# Point mutations in a minibinder against a CdiI immunity protein

A glutamine projects from one of the target's helices into the binding site, a polar side chain among mostly hydrophobic neighbours. The target is a CdiI immunity protein domain-containing protein, and its partner is an 88-residue minibinder. All structures and changes in binding described here are computed; none is measured.

Target sequence: MIDLEAIEPVHAELRPVYDRVLRTFSVQLWKDGEPGGIHGLTDNFRYADEPLEAIDAFLAERGVRALTGDEAVLLYAGLVHAKGGPDWEIFQMQLAAAEQL

Starting binder sequence: HLVEEGEKIVNTLSPLFEERAAPLRKAGDDDGTESARRQIFFLQKVALEDGRAQGKANGDDPGDIATVERILAAATRKNQIETALAQQ

Structure prediction before any mutation:
Amino acid sequence: MIDLEAIEPVHAELRPVYDRVLRTFSVQLWKDGEPGGIHGLTDNFRYADEPLEAIDAFLAERGVRALTGDEAVLLYAGLVHAKGGPDWEIFQMQLAAAEQL
Amino acid sequence: HLVEEGEKIVNTLSPLFEERAAPLRKAGDDDGTESARRQIFFLQKVALEDGRAQGKANGDDPGDIATVERILAAATRKNQIETALAQQ
């Protein structure tokens, strides 16, 4: 699991979650150690990229700044890792190849 | 220079998808196949967006930046079409 830390101006942490029964992704927001909401709770995000497309709006509504490009990659990687299995193995190979460009 | 890097990103990552997706497709793992396709687009998008930002910061030729933007738009459109087809 890969957590984001220290999103200014508050200390915000994003925790990627995959529900194996529903086969859906979500992202938990924690603000200063307290629950701040769940992005994707009812959205049925089936693929790890889907939470990324609306995350900035979710954060803005809760007083948190937009993710940088690097932070978006870390969140995406955390979502893929939360699902695990072949998705995670393939992602590691593709990420390594992309970073060599 | 910038345009060549954008084309390299797209052309390098597409064969990796085919290599990694073939076993999943053969096994009938449609979710895994779609996930692998989407991973490639995500990586292409991030790399092209980073290249565009770096080009602007370096003062690269506006025409080259516009070409990278067109490459990004084309990849985005392809992903939209493929996503819609996968949901049918």
């Amino acid at each position: 699991m890969i957590d984001l830390e220290a999103i200014e101006p508050v200390h915000a942490e994003l925790r990627p979650v995959y529900d194996r029964v529903l086969r859906t992704f979500s992202v938990q927001l924690w603000k200063d150690g307290e629950p701040g909401g769940i992005h994707g709770l009812t959205d049925n995000f089936r693929y790890a990229d889907e939470p990324l497309e609306a995350i900035d709006a979710f954060l803005a509504e809760r007083g948190v700044r937009a993710l940088t490009g690097d932070e978006a990659v870390l969140l995406y990687a955390g979502l893929v890792h939360a699902k695990g299995g072949p998705d995670w193995e393939i992602f590691q190979m593709q990420l390594a190849a992309a970073e060599q460009l | 220079h910038l345009v060549e890097e954008g084309e390299k990103i797209v052309n390098t990552l597409s064969p990796l998808f085919e290599e990694r997706a073939a076993p999943l497709r053969k096994a009938g793992d449609d979710d895994g196949t779609e996930s692998a396709r989407r991973q490639i687009f995500f990586l292409q998008k991030v790399a092209l967006e980073d290249g565009r930002a770096q080009g602007k910061a370096n003062g690269d030729d506006p025409g080259d930046i516009a070409t990278v933007e067109r490459i990004l738009a084309a990849a985005t459109r392809k992903n939209q079409i493929e996503t819609a087809l996968a949901q049918q």

That glutamine, target Q94, meets Q39, I40 and L43 of the binder's helix 2. This helix runs from a polar patch around target R23, Y47 and D49 to a more hydrophobic surface at V73, Y76 and L95. Binder helix 1 lies alongside, touching target I90, M93, A98 and L101. Each round mutates the baseline, meaning the best design so far.

## Round 1: L24→H

Predicted binding after L24→H is far worse than that of the baseline. Binder L24, in helix 1, rests against target I90, and the histidine variant cannot be placed reliably on the target. A polar ring may be a poor neighbour for that isoleucine, but the cause is uncertain.

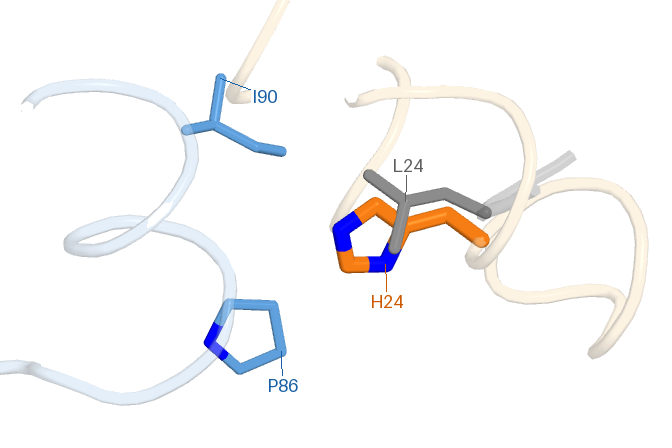
L24→H, with the old side chain in gray, the new one in orange and target P86 and I90 in blue. Only one of the repeated predictions is pictured each time, with dashes for its possible hydrogen bonds; the text follows the consensus of the predictions, so the two can differ.

## Round 2: R38→W

The R38→W variant is predicted to form a far looser complex than the baseline. Binder R38, in helix 2, lies against target Y47 and forms a salt bridge with D49. Tryptophan removes the charge and adds a rigid, bulky ring, and no dependable binding arrangement emerges.

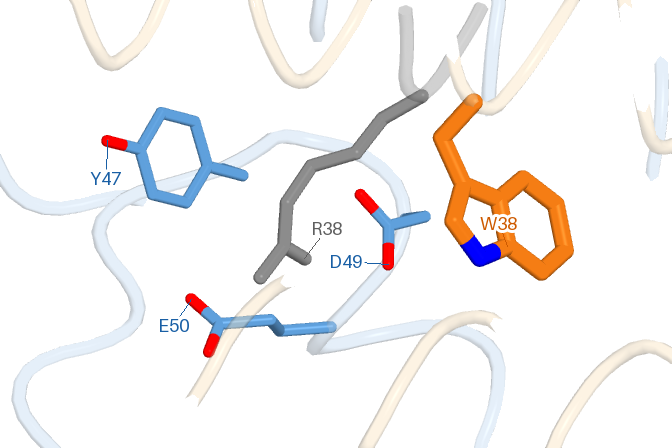
R38→W laid onto the earlier design's pose, beside target Y47, D49 and E50.

## Round 3: R38→L

With R38→L present, the binder's hold is expected to loosen greatly. Its position on the target becomes uncertain. Leucine is much smaller than tryptophan, so excess bulk is unlikely to explain both results. Neither residue can pair with the carboxylate of target D49.

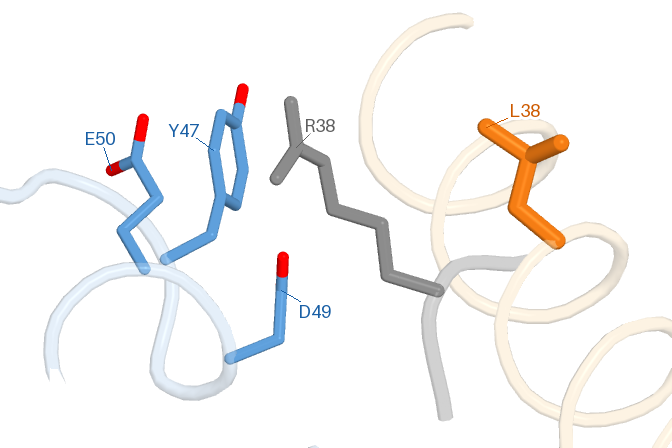
R38→L overlaid on the earlier design's pose, with target Y47, D49 and E50.

## Round 4: R38→N

Modelled binding after R38→N falls far below the baseline's. Again there is no trustworthy placement. Asparagine can donate hydrogen bonds, but it is short and neutral, which suggests that polarity alone cannot replace arginine's contacts with target Y47 and D49.

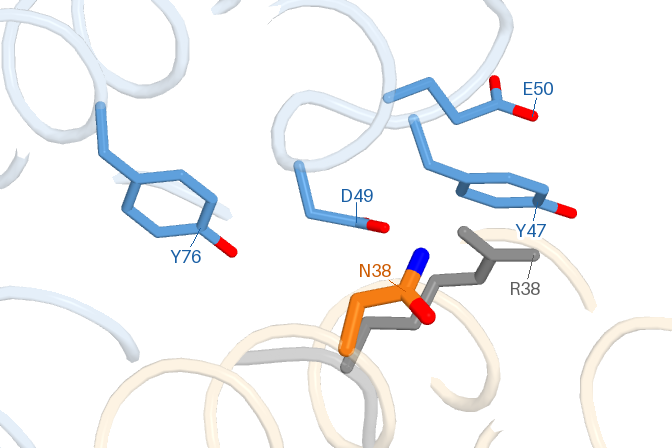
R38→N superimposed on the earlier design's pose, near target Y47, D49, E50 and Y76.

## Round 5: R38→K

The complex with the R38→K variant is computed to be far weaker than the baseline complex. Lysine keeps the positive charge, yet the binder still finds no well-defined position. Target Y47 and D49 probably need arginine's reach and its flat guanidinium group, which suits both aromatic rings and carboxylates.

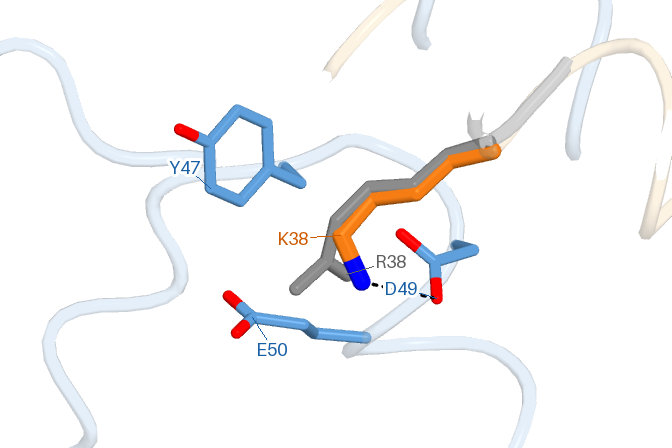
R38→K beside target Y47, D49 and E50.

## Round 6: F42→I

With F42→I in place, the predicted hold stays about the same. Binder F42, in helix 2, contacts target V73 and Y76, whereas isoleucine contacts D49 and Y76. Elsewhere binder L16 gains target A97, while binder D31, Q39 and L43 lose target R23, Y76 and A98, respectively. The aromatic ring appears dispensable, but replacing it brings no advantage, so F42 stays.

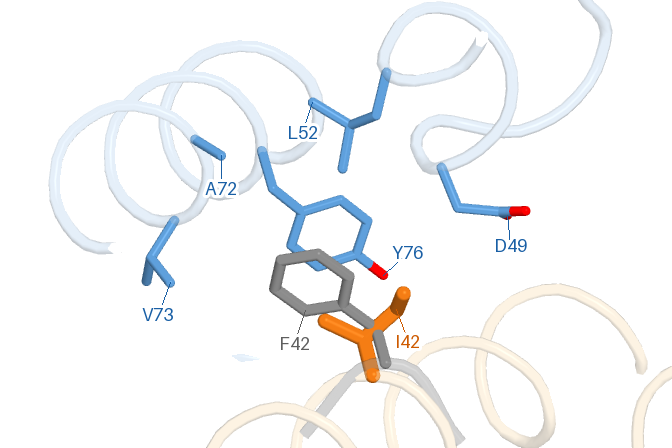
F42→I among target D49, L52, A72, V73 and Y76.

## Round 7: D50→K

Predicted binding after D50→K is better than the baseline's. Binder D50, in helix 2, has no lasting contact with the target, while lysine forms a salt bridge with target D70. The charge reversal plausibly helps by putting an attractive partner where two acids would otherwise be close. D50→K joins the baseline.

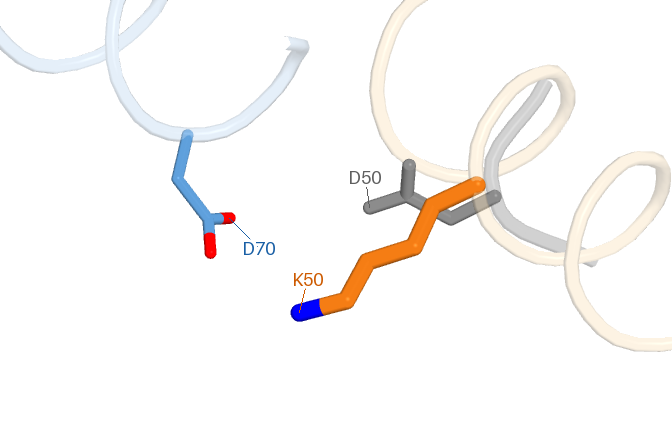
D50→K beside target D70.

## Round 8: G32→R

The G32→R variant is predicted to bind about as tightly as the baseline. Binder G32, in helix 2, only grazes target D87. Arginine settles against target P86 without forming a salt bridge, and binder L24 loses touch with target I90. The changes may offset each other or simply matter little, and G32 is retained.

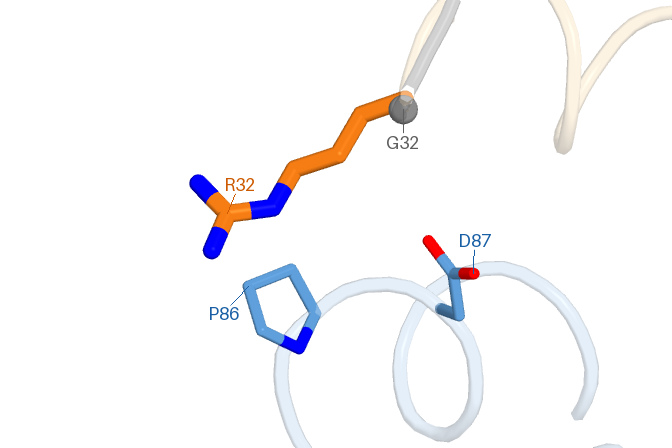
G32→R near target P86 and D87.

## Round 9: R38→N

With R38→N added to the baseline that now carries K50, the hold is expected to loosen sharply. As in round 4, replacing the arginine that meets target Y47 and D49 leaves no credible bound arrangement. The added salt bridge to target D70 apparently cannot compensate.

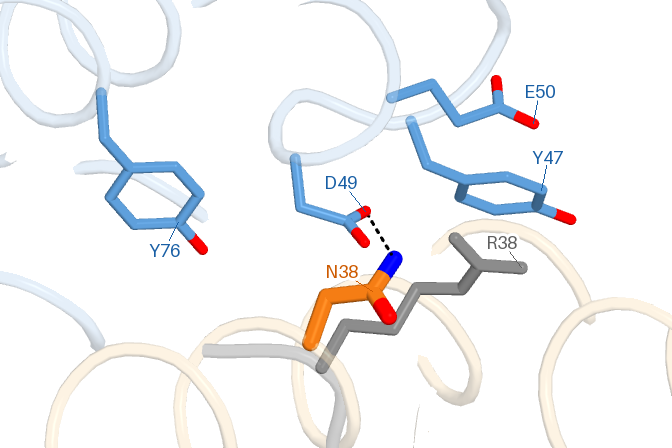
R38→N with target Y47, D49, E50 and Y76.

## Round 10: L43→M

Computed binding after L43→M is worse than the baseline's. Binder L43, in helix 2, nestles against target Q94, L95 and A98, and methionine keeps only Q94. Binder L13 and L24 also lose target A98 and I90, respectively, and binder Q39 loses its hydrogen bond to Q94. Branched leucine seems to fit this surface better than a flexible, unbranched chain.

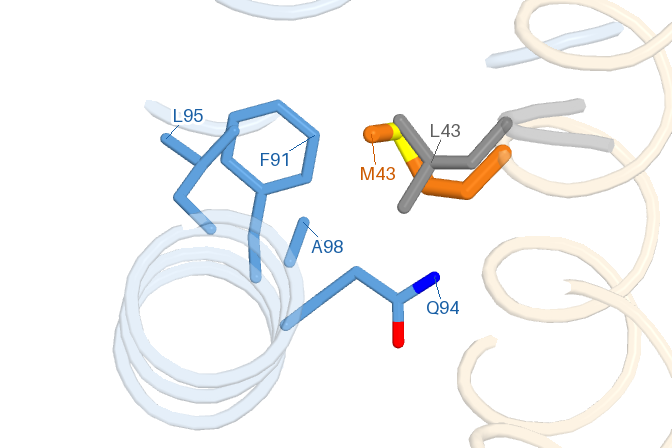
L43→M among target F91, Q94, L95 and A98.

## Round 11: D31→T

The D31→T variant is modelled as binding less tightly than the baseline. In the current baseline, binder D31 of helix 2 makes a salt bridge with target R46 and a hydrogen bond to Y47. Threonine merely brushes target Y47 and K83. A short, neutral side chain probably offers too little to this positively charged patch.

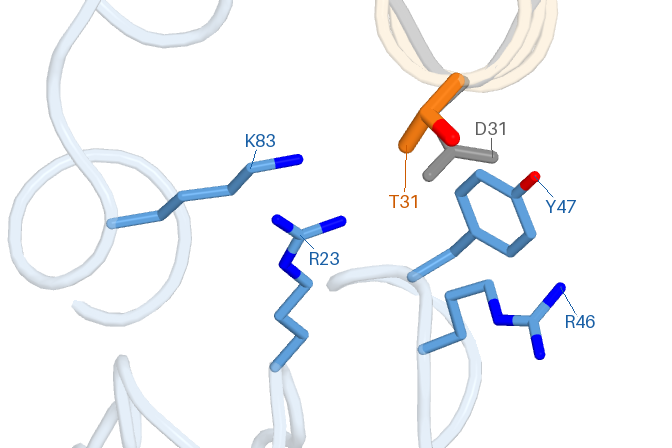
D31→T near target R23, R46, Y47 and K83.

## Round 12: I9→W

Once I9→W is present, the binder's hold is predicted to loosen. Binder I9, in helix 1, touches target L101, and tryptophan reaches A98 as well. Binder A36 gains target I90, but binder L43 loses target L95. The large ring may shift how the helices sit, costing more than the new contacts return.

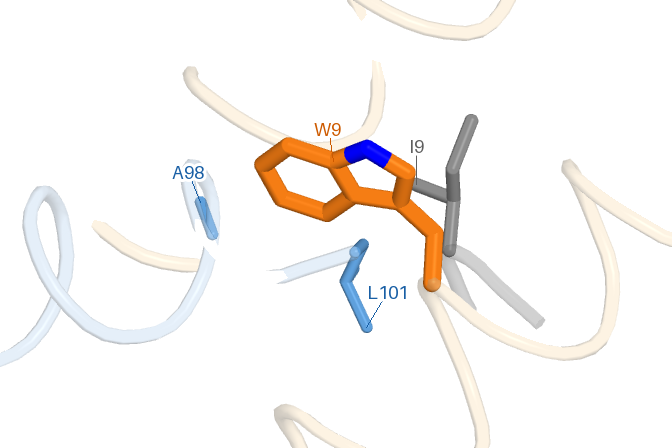
I9→W beside target A98 and L101.

## Round 13: R38→V

Binding after R38→V is predicted to be far poorer than the baseline's. The variant has no reliable orientation on the target. Valine is short and uncharged, and like the other replacements here it lacks the guanidinium that seems to secure the binder at target Y47 and D49.

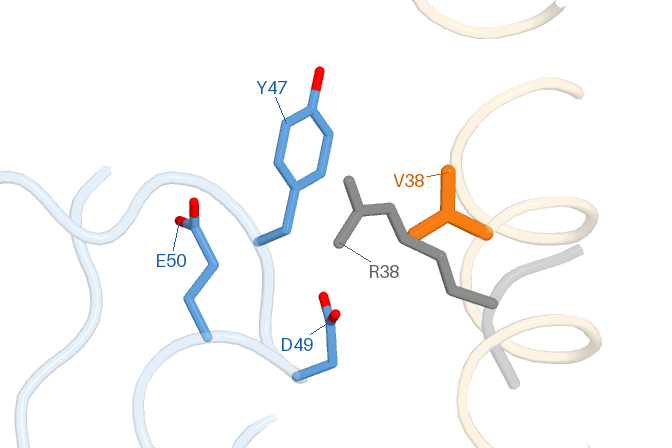
R38→V with target Y47, D49 and E50.

## Round 14: D31→E

The D31→E variant is predicted to form a tighter complex than the baseline. Aspartate's salt bridge with target R46 and hydrogen bond to Y47 give way to salt bridges with target R23 and K83, with the glutamate lying against Y47. Read with round 11, this suggests that the patch favors a negative charge and that an extra methylene positions it better. D31→E is carried forward alongside D50→K.

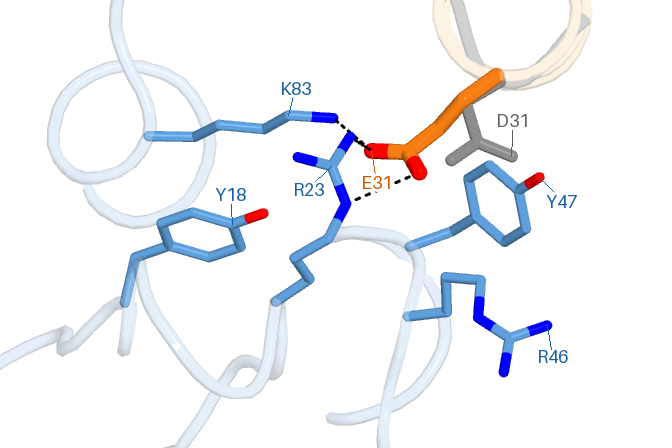
D31→E among target Y18, R23, R46, Y47 and K83.

## Round 15: R20→I

With R20→I, the modelled hold is essentially unchanged. Binder R20, in helix 1, leans on target I90 and M93. Isoleucine keeps both and adds Q94, while binder L24 loses I90. Arginine probably serves here through its hydrocarbon stem, which isoleucine can mimic. The baseline keeps R20.

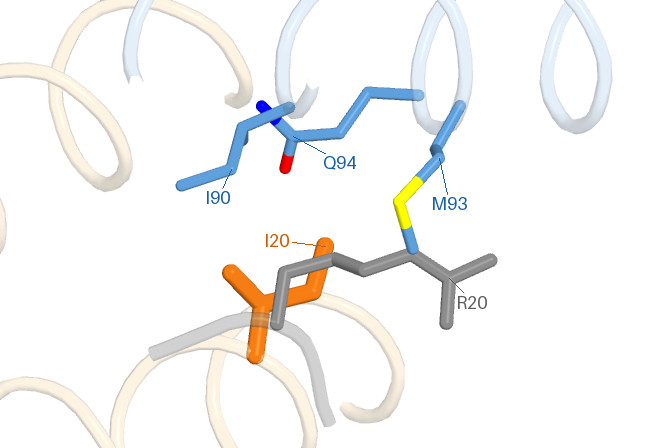
R20→I beside target I90, M93 and Q94.

## Round 16: S35→Y

Predicted binding after S35→Y is far worse than the baseline's. Binder S35, in helix 2, hydrogen bonds to target D87. Tyrosine trades that bond for contact with target F25, Y47, K83 and D87. Binder E31 loses its salt bridge to K83, binder Q39 its hydrogen bond to target Q94, and binder L24 its contact with target I90. The ring likely acts as a wedge in a space suited to a small residue.

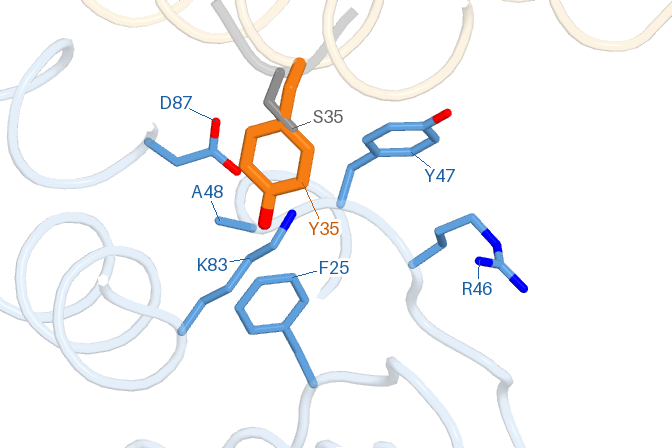
S35→Y among target F25, R46, Y47, A48, K83 and D87.

## Round 17: I40→S

The complex with the I40→S variant is computed to be far tighter than the baseline complex. Binder I40, in helix 2, presses against target Q94, which serine scarcely reaches. Q94 now hydrogen bonds to the backbone of binder A36 and contacts binder L16, while binder L13 gains target A97. The smaller side chain seems to make room for the glutamine and let helix 1 settle closer. I40→S is kept.

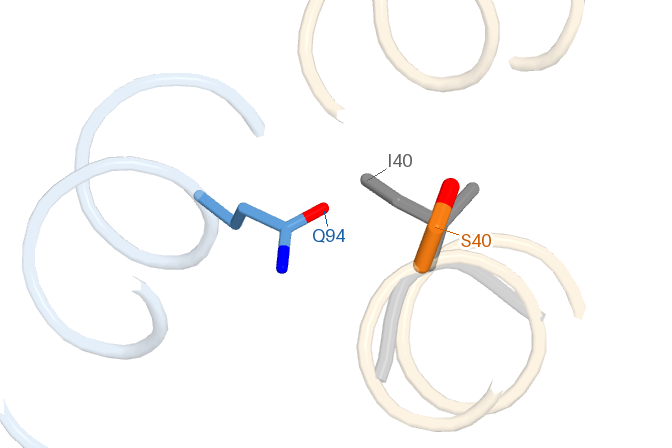
I40→S beside target Q94.

## The best design

The top-ranked variant is D31→E + I40→S + D50→K. It is predicted to bind far better than the starting design, and its interface is modelled with confidence.

Final binder sequence: HLVEEGEKIVNTLSPLFEERAAPLRKAGDDEGTESARRQSFFLQKVALEKGRAQGKANGDDPGDIATVERILAAATRKNQIETALAQQ

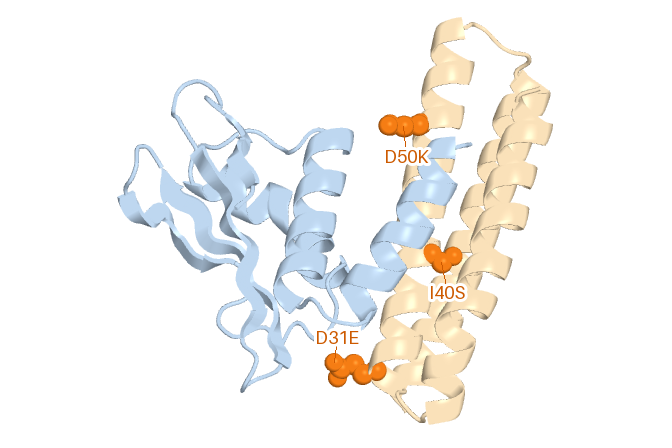
The whole final complex, with the target in pale blue, the binder in pale orange and the side chains that differ from the start as orange spheres.

## What this target wants from a binder

The predictions favor charges along binder helix 2 that complement the target: glutamate at 31 for target R23 and K83, arginine at 38 for target Y47 and D49, and lysine at 50 for target D70. Position 38 tolerates none of the replacements tried, even lysine.

They also favor serine at binder positions 35 and 40, the first bonding to target D87 and the second apparently leaving space for target Q94. Binder Q39 hydrogen bonds to Q94 and to the backbone of target D87 and F91, though no mutation tests it directly.

For the hydrophobic surface, the predictions prefer leucine at binder 43, against target L95, and at binder 24, beside target I90. The I90 contact disappears without net cost in rounds 8 and 15, so its loss alone does not explain the histidine result. Binder positions 20 and 42 are more permissive, each accepting isoleucine.

The binder changes to avoid are replacing R38, swapping the acid at 31 for threonine, placing histidine at 24 or methionine at 43, and adding large rings at 9 or 35, where touching more of the target comes with weaker predicted binding.